User: The target is bacterial redox-active disulfide protein 2: MEIRILGPGCPRCHEVEKRTINVLAQLSVAADVQKISDIKKIMEYSIIGTPGLVINGNVKCSGRIPSLEEIKRWIQEAVA

The starting nanobody, numbered sequentially along its chain: EVQLVESGGGLVQAGGSLRLFCAASGFGFSKYWWAWLRQAPGKRREWVALIDSKGTAYYADSVKDRFTISRDNAKNTVSLQMNSLKPEDTAIYFCARFSLDYGGLWGQGTQVTVSS

The predicted pose of the binder on its target:
Amino acid sequence: MEIRILGPGCPRCHEVEKRTINVLAQLSVAADVQKISDIKKIMEYSIIGTPGLVINGNVKCSGRIPSLEEIKRWIQEAVA
Amino acid sequence: EVQLVESGGGLVQAGGSLRLFCAASGFGFSKYWWAWLRQAPGKRREWVALIDSKGTAYYADSVKDRFTISRDNAKNTVSLQMNSLKPEDTAIYFCARFSLDYGGLWGQGTQVTVSS
Repeated sequence: MEIRILGPGCPRCHEVEKRTINVLAQLSVAADVQKISDIKKIMEYSIIGTPGLVINGNVKCSGRIPSLEEIKRWIQEAVA
Repeated sequence: EVQLVESGGGLVQAGGSLRLFCAASGFGFSKYWWAWLRQAPGKRREWVALIDSKGTAYYADSVKDRFTISRDNAKNTVSLQMNSLKPEDTAIYFCARFSLDYGGLWGQGTQVTVSS
């Protein structure tokens, strides 16, 4: 499972990363989690806001901090 | 309420030029980042250009050196100068407010058609 956190390193982007790691630990799911902070690389996902959360190349949200419940659902969907 | 209205689209022959405009209503234009994206028939919407609040411009590789994004904070407008147009540039072009802290906004889009 590949997870990418899109953002220029702002506090909101760190919160998304923190929540994602917490959910991965709760579910005992292994994932390759990386932050992408280069603006051009972020725009290649064609989003119009940060933070962004991408799971296996699919943009799950952008321009907001997702809830723990949303992240849990998306990770469970990705392992199913 | 915030609204984005694109204009300047039309039919142009390959090698030609068009300039798109985006009029933004609402508050705080100068603090936001602004983008142009496009969607060709049957394809995903793709980014074209981004301009940050300091005026730094970024471009998709497919349009680099042919397109220029600009902003005018006094008039609350974003522009896209498109030169050396190719048939593959045919798409609906959308102006968007890029947000670091809020949700983004989309315009209705303007059609650009490049004939060979």

All structures and outcomes here come from computer prediction, not from an assay.

Round 1 makes L100→W and G103→K in the binder's CDR3. L100 only grazes target P8, R12, T50 and P51, and G103 grazes G63. What happens?

Advisor: The variant is a better predicted binder and becomes the working design. W100 packs against target G7, P8, I39, I42 and T50, while K103 rests on G63 and forms a backbone hydrogen bond with it. The broad indole probably covers hydrophobic surface that leucine cannot, though either mutation could contribute.

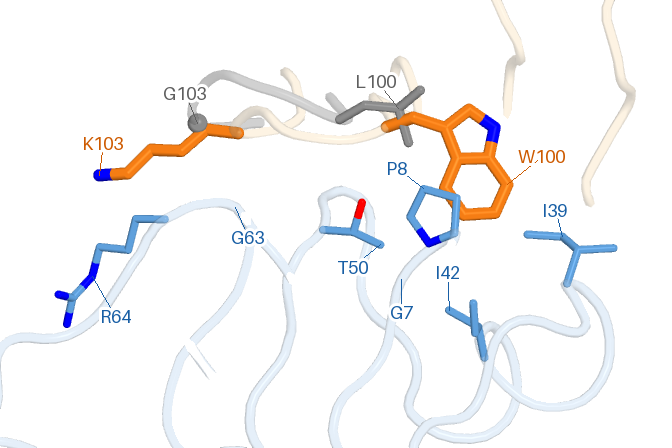
L100→W and G103→K near target P8, I39, I42 and G63, with old side chains gray, new ones orange and target residues blue. The close-ups each come from a single predicted structure, whose polar contacts are dashed; the description keeps to bonds found in a majority of the models.

User: Round 2 combines L50→V in CDR2 with A96→Y, Y102→K and G104→S in CDR3. L50 sits against target I39 and M43, A96 against I48. Y102 hydrogen-bonds to T50 through the backbone, and G104 skims I48 and G49.

Advisor: It scores far below the working design, and no reliable complex emerges. Tyrosine may crowd target I48, and valine may fall short of I39, but the causes cannot be separated.

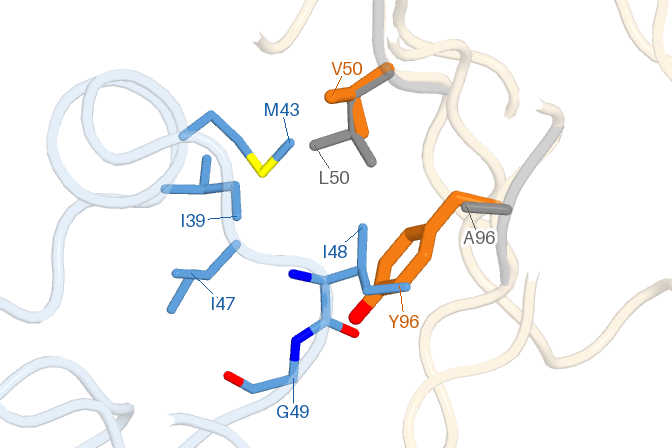
A96→Y and L50→V overlaid on the earlier pose, near target I39, M43 and I48.

User: Round 3 changes two of those positions again, with L50→G and Y102→V.

Advisor: The pair is predicted to be strongly deleterious, leaving the binding mode uncertain. Glycine removes the side chain that meets target I39 and M43, a plausible cost, though valine may also matter.

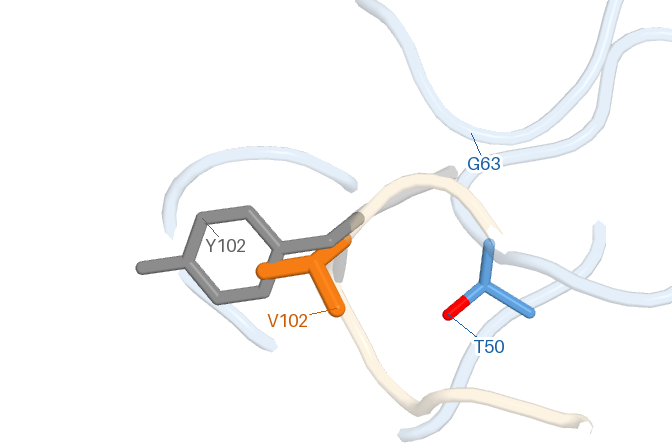
Y102→V near target T50 and G63.

User: Round 4 pairs F98→L with Y102→D. In CDR3, F98 lies against target I39, M43 and I48.

Advisor: This is a much poorer predicted binder. D102 keeps the backbone bond, but L98 loses target I39, and binder W47 and Y58 also shed contacts. Leucine may be too small to span this hydrophobic patch.

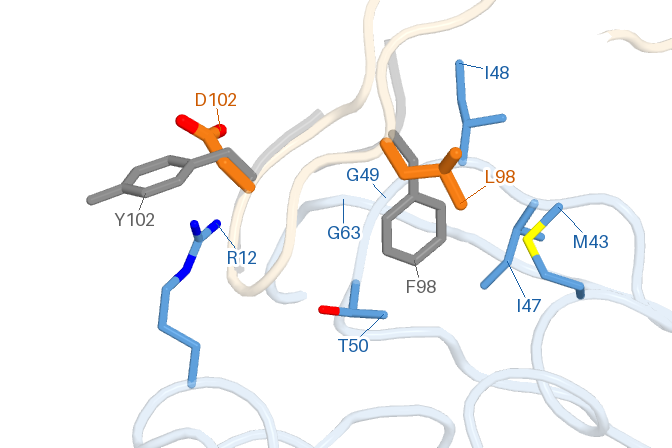
F98→L and Y102→D near target M43, I48 and T50.

User: Round 5 brings Y58→F and Y59→N in CDR2, plus R97→N and D101→M in CDR3. Y58 contacts target I39, while Y59 brushes K40 and R97 brushes I48. D101 touches C10 and hydrogen-bonds with R12 and T50.

Advisor: It underperforms badly in silico, without a dependable pose. Replacing an acid beside positively charged target R12 is one suspect among the four mutations.

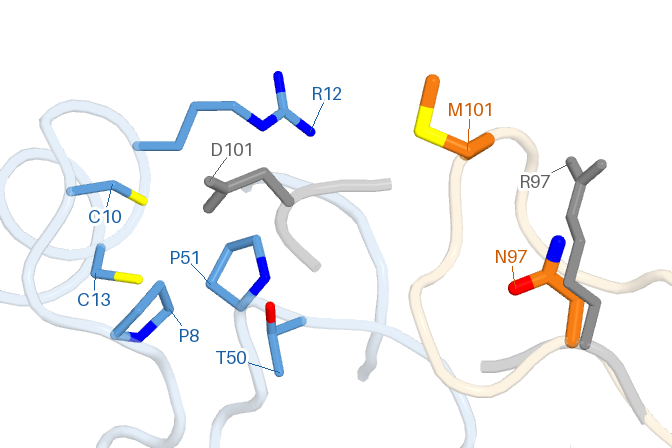
D101→M and R97→N overlaid on the earlier pose, near target C10, R12 and T50.

User: Round 6 tries F98→L with G104→L, at the glycine skimming target I48 and G49.

Advisor: The variant scores far below the working design and cannot be placed with confidence. Besides losing the aromatic ring, it adds bulk where the loop may need glycine's flexibility.

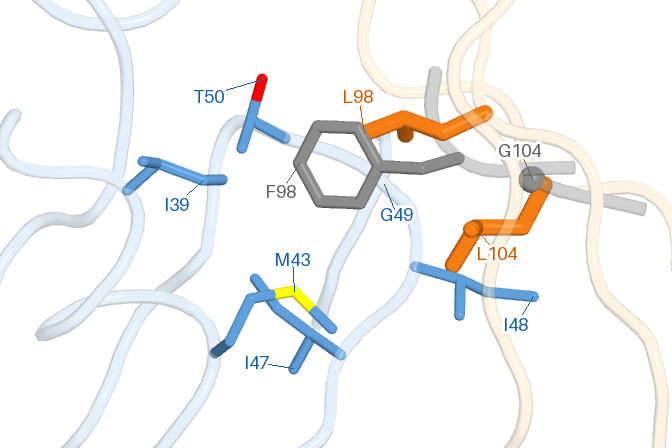
F98→L and G104→L overlaid on the earlier pose, near target M43, I48 and G49.

User: Round 7 makes L50→M, R97→K, F98→I and G104→L, all at positions facing target I39, M43 or I48.

Advisor: Predicted binding is much poorer, with no trustworthy pose. The first two mutations are chemically mild, so suspicion falls again on 98 and 104, without proof.

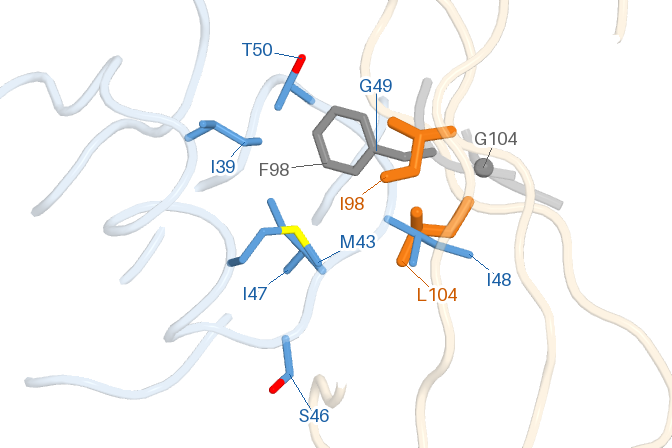
F98→I and G104→L overlaid on the earlier pose, near target I39, M43 and I48.

User: What about W100→Q and D101→T in round 8? These residues meet the target around P8, I39 and I42, and around R12 and T50, respectively.

Advisor: They are predicted to be very deleterious. Q100 gains a backbone hydrogen bond with target R12 but loses the tryptophan's packing. T101 hardly reaches R12, and binder Y102 loses its bond to T50. One new polar contact apparently cannot replace all that.

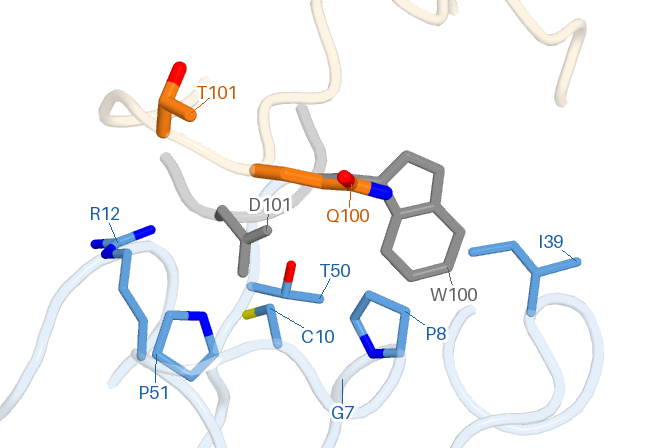
W100→Q and D101→T near target P8, R12, I39 and T50.

User: Round 9 makes L50→N and Y58→H. Both old residues touch target I39, and L50 also touches M43.

Advisor: The result is a poorer predicted binder. N50 retains only M43, H58 has no lasting contact, and binder F98 also loses I39. Polar side chains seem ill suited to covering that isoleucine.

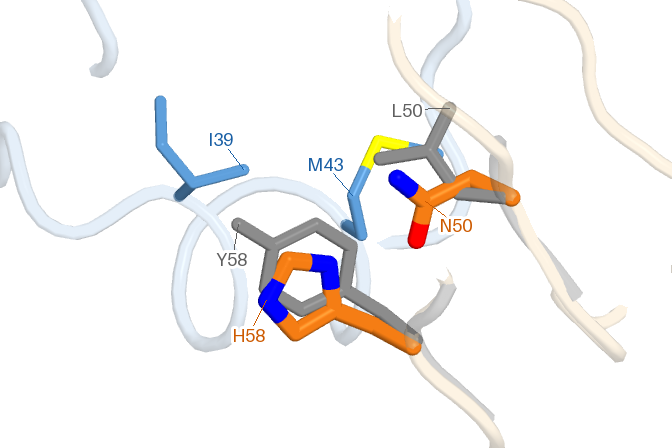
L50→N and Y58→H near target I39 and M43.

User: Round 10 joins L50→R to S99→V. In CDR3, S99 forms backbone hydrogen bonds with target I48 and T50.

Advisor: It underperforms by a wide margin in silico, and its placement is unresolved. Arginine brings charge to a hydrophobic patch, while branched valine might disturb the backbone pairing.

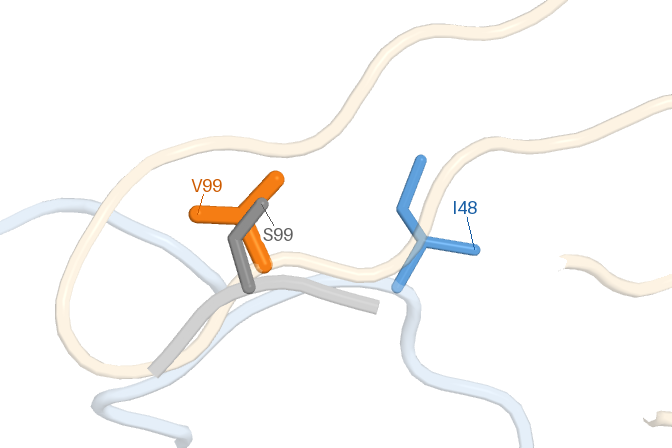
S99→V beside target I48.

User: Round 11 makes K54→R, at a CDR2 position with no persistent target contact, and Y102→G, at the residue whose backbone bonds to target T50.

Advisor: This scores above the working design and replaces it. R54 stays clear of the target, and G102 keeps the backbone bond. Binder D101 gains a salt bridge with target R12, and W100 gains a hydrogen bond to T50, though both lose some packing. Glycine may let the loop settle differently, but its effect is not isolated.

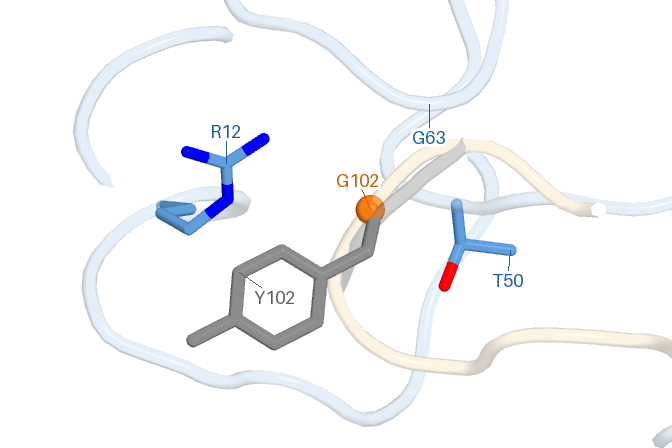
Y102→G near target R12, T50 and G63.

User: Round 12 tries Y58→G and S99→N, where the binder touches target I39 and bonds to I48 and T50.

Advisor: The variant scores below the working design. N99 preserves both backbone bonds, but G58 makes no stable contact, and framework W47 loses packing against target E44 and S46. Removing the side chain at 58 is the likelier cause.

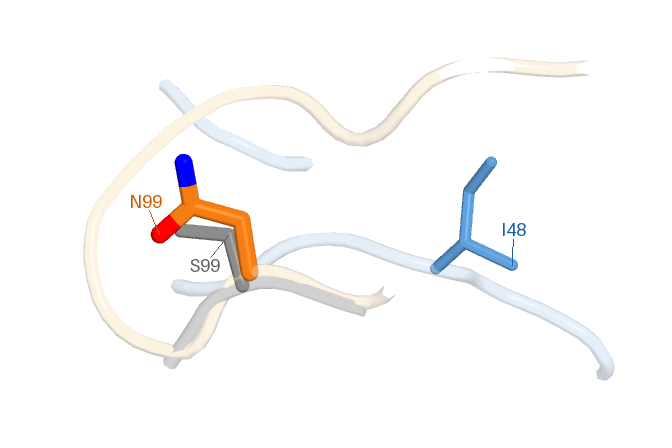
S99→N beside target I48.

User: Round 13 changes the same positions with Y58→A and S99→G.

Advisor: It is a far poorer predicted binder, with no credible pose. Alanine offers target I39 little cover, and glycine may loosen the segment that pairs with the target backbone.

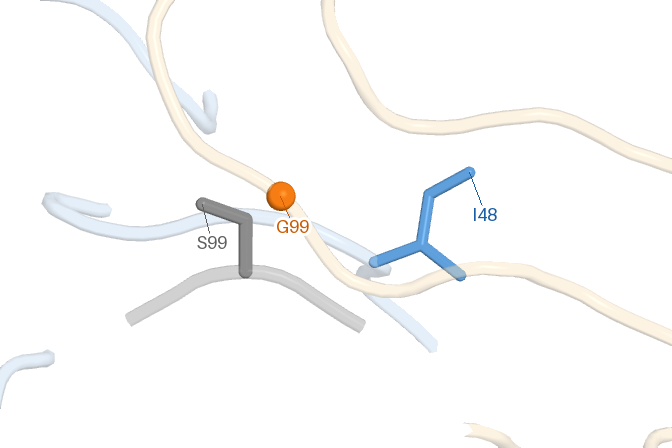
S99→G beside target I48.

User: Round 14 makes W33→Y in CDR1, D52→T and Y58→L in CDR2, and L105→D in CDR3. W33 and Y58 contact target I39, D52 has no regular contact, and L105 grazes I48.

Advisor: The set outperforms the working design in silico and is carried forward. Y33 holds target I39, and L58 reaches both I39 and K40. T52 and D105 still contribute little contact. Binder F98 adds I42, while K103 loses its backbone bond. Better packing around this target helix could explain the gain, but no single mutation can be credited.

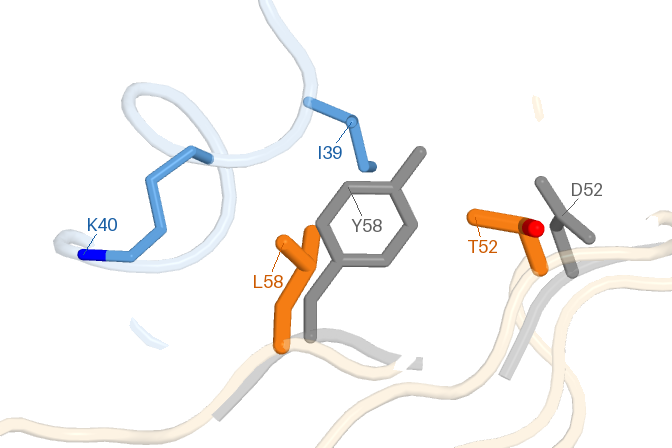
Y58→L and D52→T near target I39 and K40.

User: Round 15 combines F98→L and G104→T. F98 now touches target I39, I42, M43 and I48, and G104 still skims I48 and G49.

Advisor: These mutations are predicted to be strongly deleterious, and the complex is uncertain. As in round 6, lost ring packing or a constrained loop could be responsible.

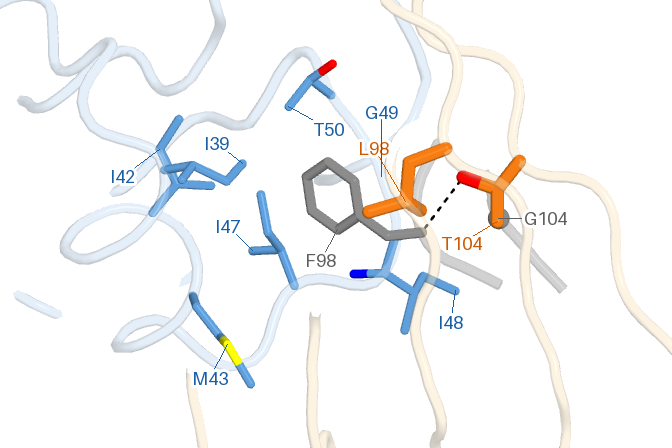
F98→L and G104→T near target I39, I42, M43 and I48.

User: Round 16 makes W34→M in CDR1 and Y59→Q in CDR2. W34 has no consistent target contact, and Y59 only brushes target K40.

Advisor: The pair is predicted to be beneficial, giving a new working design. M34 remains off the interface and Q59 just brushes K40, so the contacts do not explain the gain.

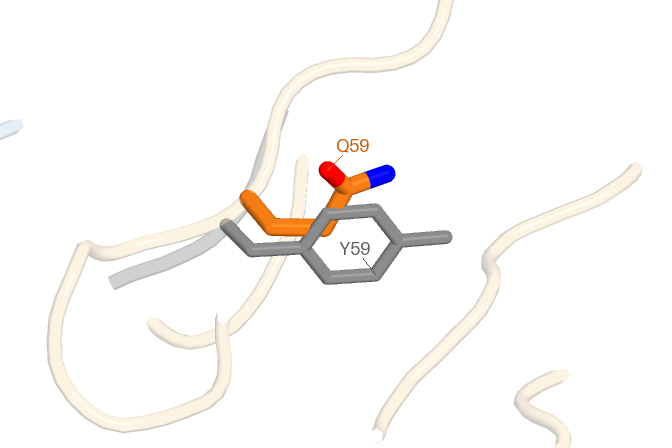
Y59→Q, with no target residue close enough to draw.

User: Round 17 makes A35→L, L50→V, F98→L and G102→P. A35, in CDR1, grazes target M43. L50 and F98 cover the patch around I39, and G102 bonds to T50.

Advisor: It scores far below the working design, with no settled pose. Two central hydrophobic side chains shrink, and proline lacks the backbone NH that may support pairing with target T50.

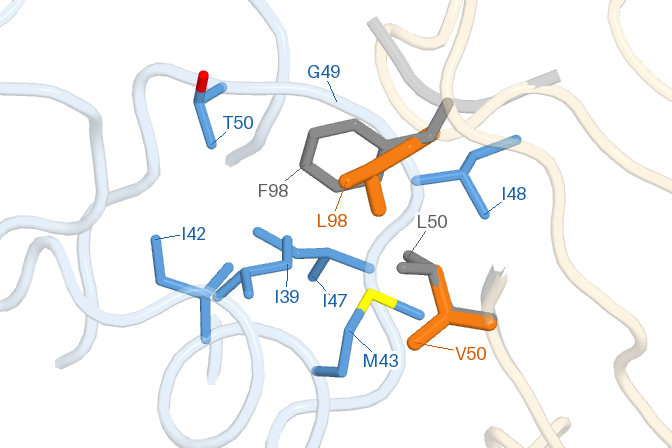
F98→L and L50→V overlaid on the earlier pose, near target I39, I42 and M43.

User: Round 18 brings A35→V, F98→I, K103→D and G104→Q. Three of these sites face target M43 or I48, while K103 lies against G63 and the like-charged R64.

Advisor: The variant underperforms heavily in silico. V35 only grazes the target, and Q104 gains packing on target I48 and hydrogen bonds to S62. However, I98 loses I39 and I42, D103 loses contact, and binder D101 loses its salt bridge. New bonds at the edge seemingly cannot offset these losses.

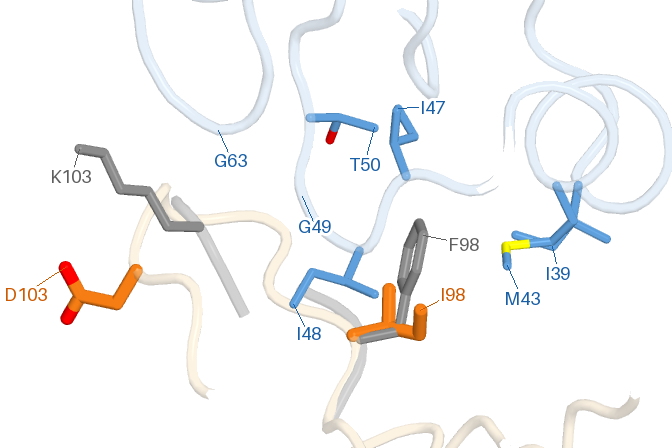
F98→I and K103→D near target I39, M43, I48 and G63.

User: Round 19 makes Q59→Y, restoring the tyrosine near target K40, and K103→P, beside target G63 and R64.

Advisor: The change is predicted to be neutral, so the working design stays. Y59 brushes K40, and P103 lightly touches I48, G49 and G63. Lysine appears dispensable here, perhaps because charge repulsion offsets its packing.

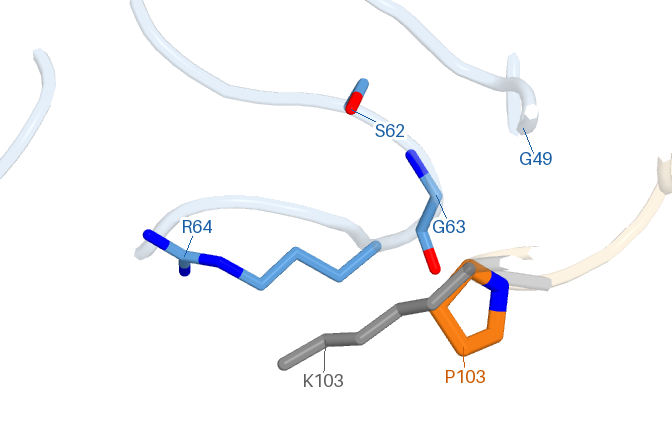
K103→P near target G49, G63 and R64.

User: Which design is best overall, and what does this target want?

Advisor: The round 16 design, carrying the mutations from rounds 1, 11, 14 and 16, is a far better predicted binder than the start, with a confidently modelled interface: EVQLVESGGGLVQAGGSLRLFCAASGFGFSKYYMAWLRQAPGKRREWVALITSRGTALQADSVKDRFTISRDNAKNTVSLQMNSLKPEDTAIYFCARFSWDGKGDWGQGTQVTVSS

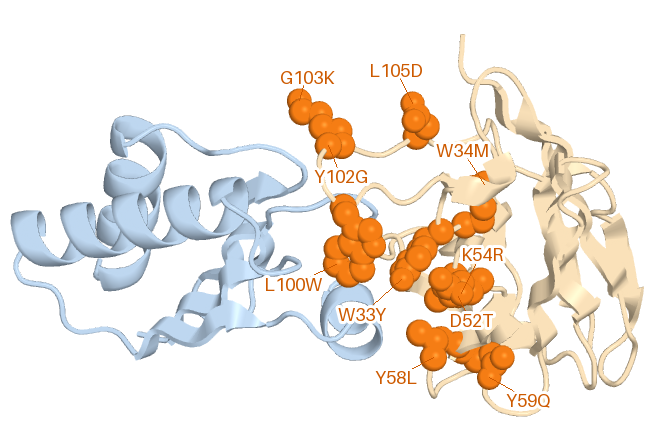
The final complex, with target pale blue, binder pale orange and side chains differing from the start as orange spheres.

The predictions favor hydrophobic cover for target I39, I42, M43 and I48. Binder F98 spans all four, supported by L50, W100 and an aromatic residue at 33, while L58 packs on target K40. The unchanged L37, A96 and W106 meet target I48, and W47 lies along M43, E44 and S46.

They also favor a CDR3 whose backbone pairs with target I48 and T50 through S99 and G102, with acidic D101 facing target R12. Binder positions 59 and 103 look more tolerant.

The changes to avoid are smaller aliphatic residues at 98, small or polar residues at 50 and 58, loss of W100 or D101, and side chains at 104. Each was tried only alongside other mutations, so these preferences remain inferences.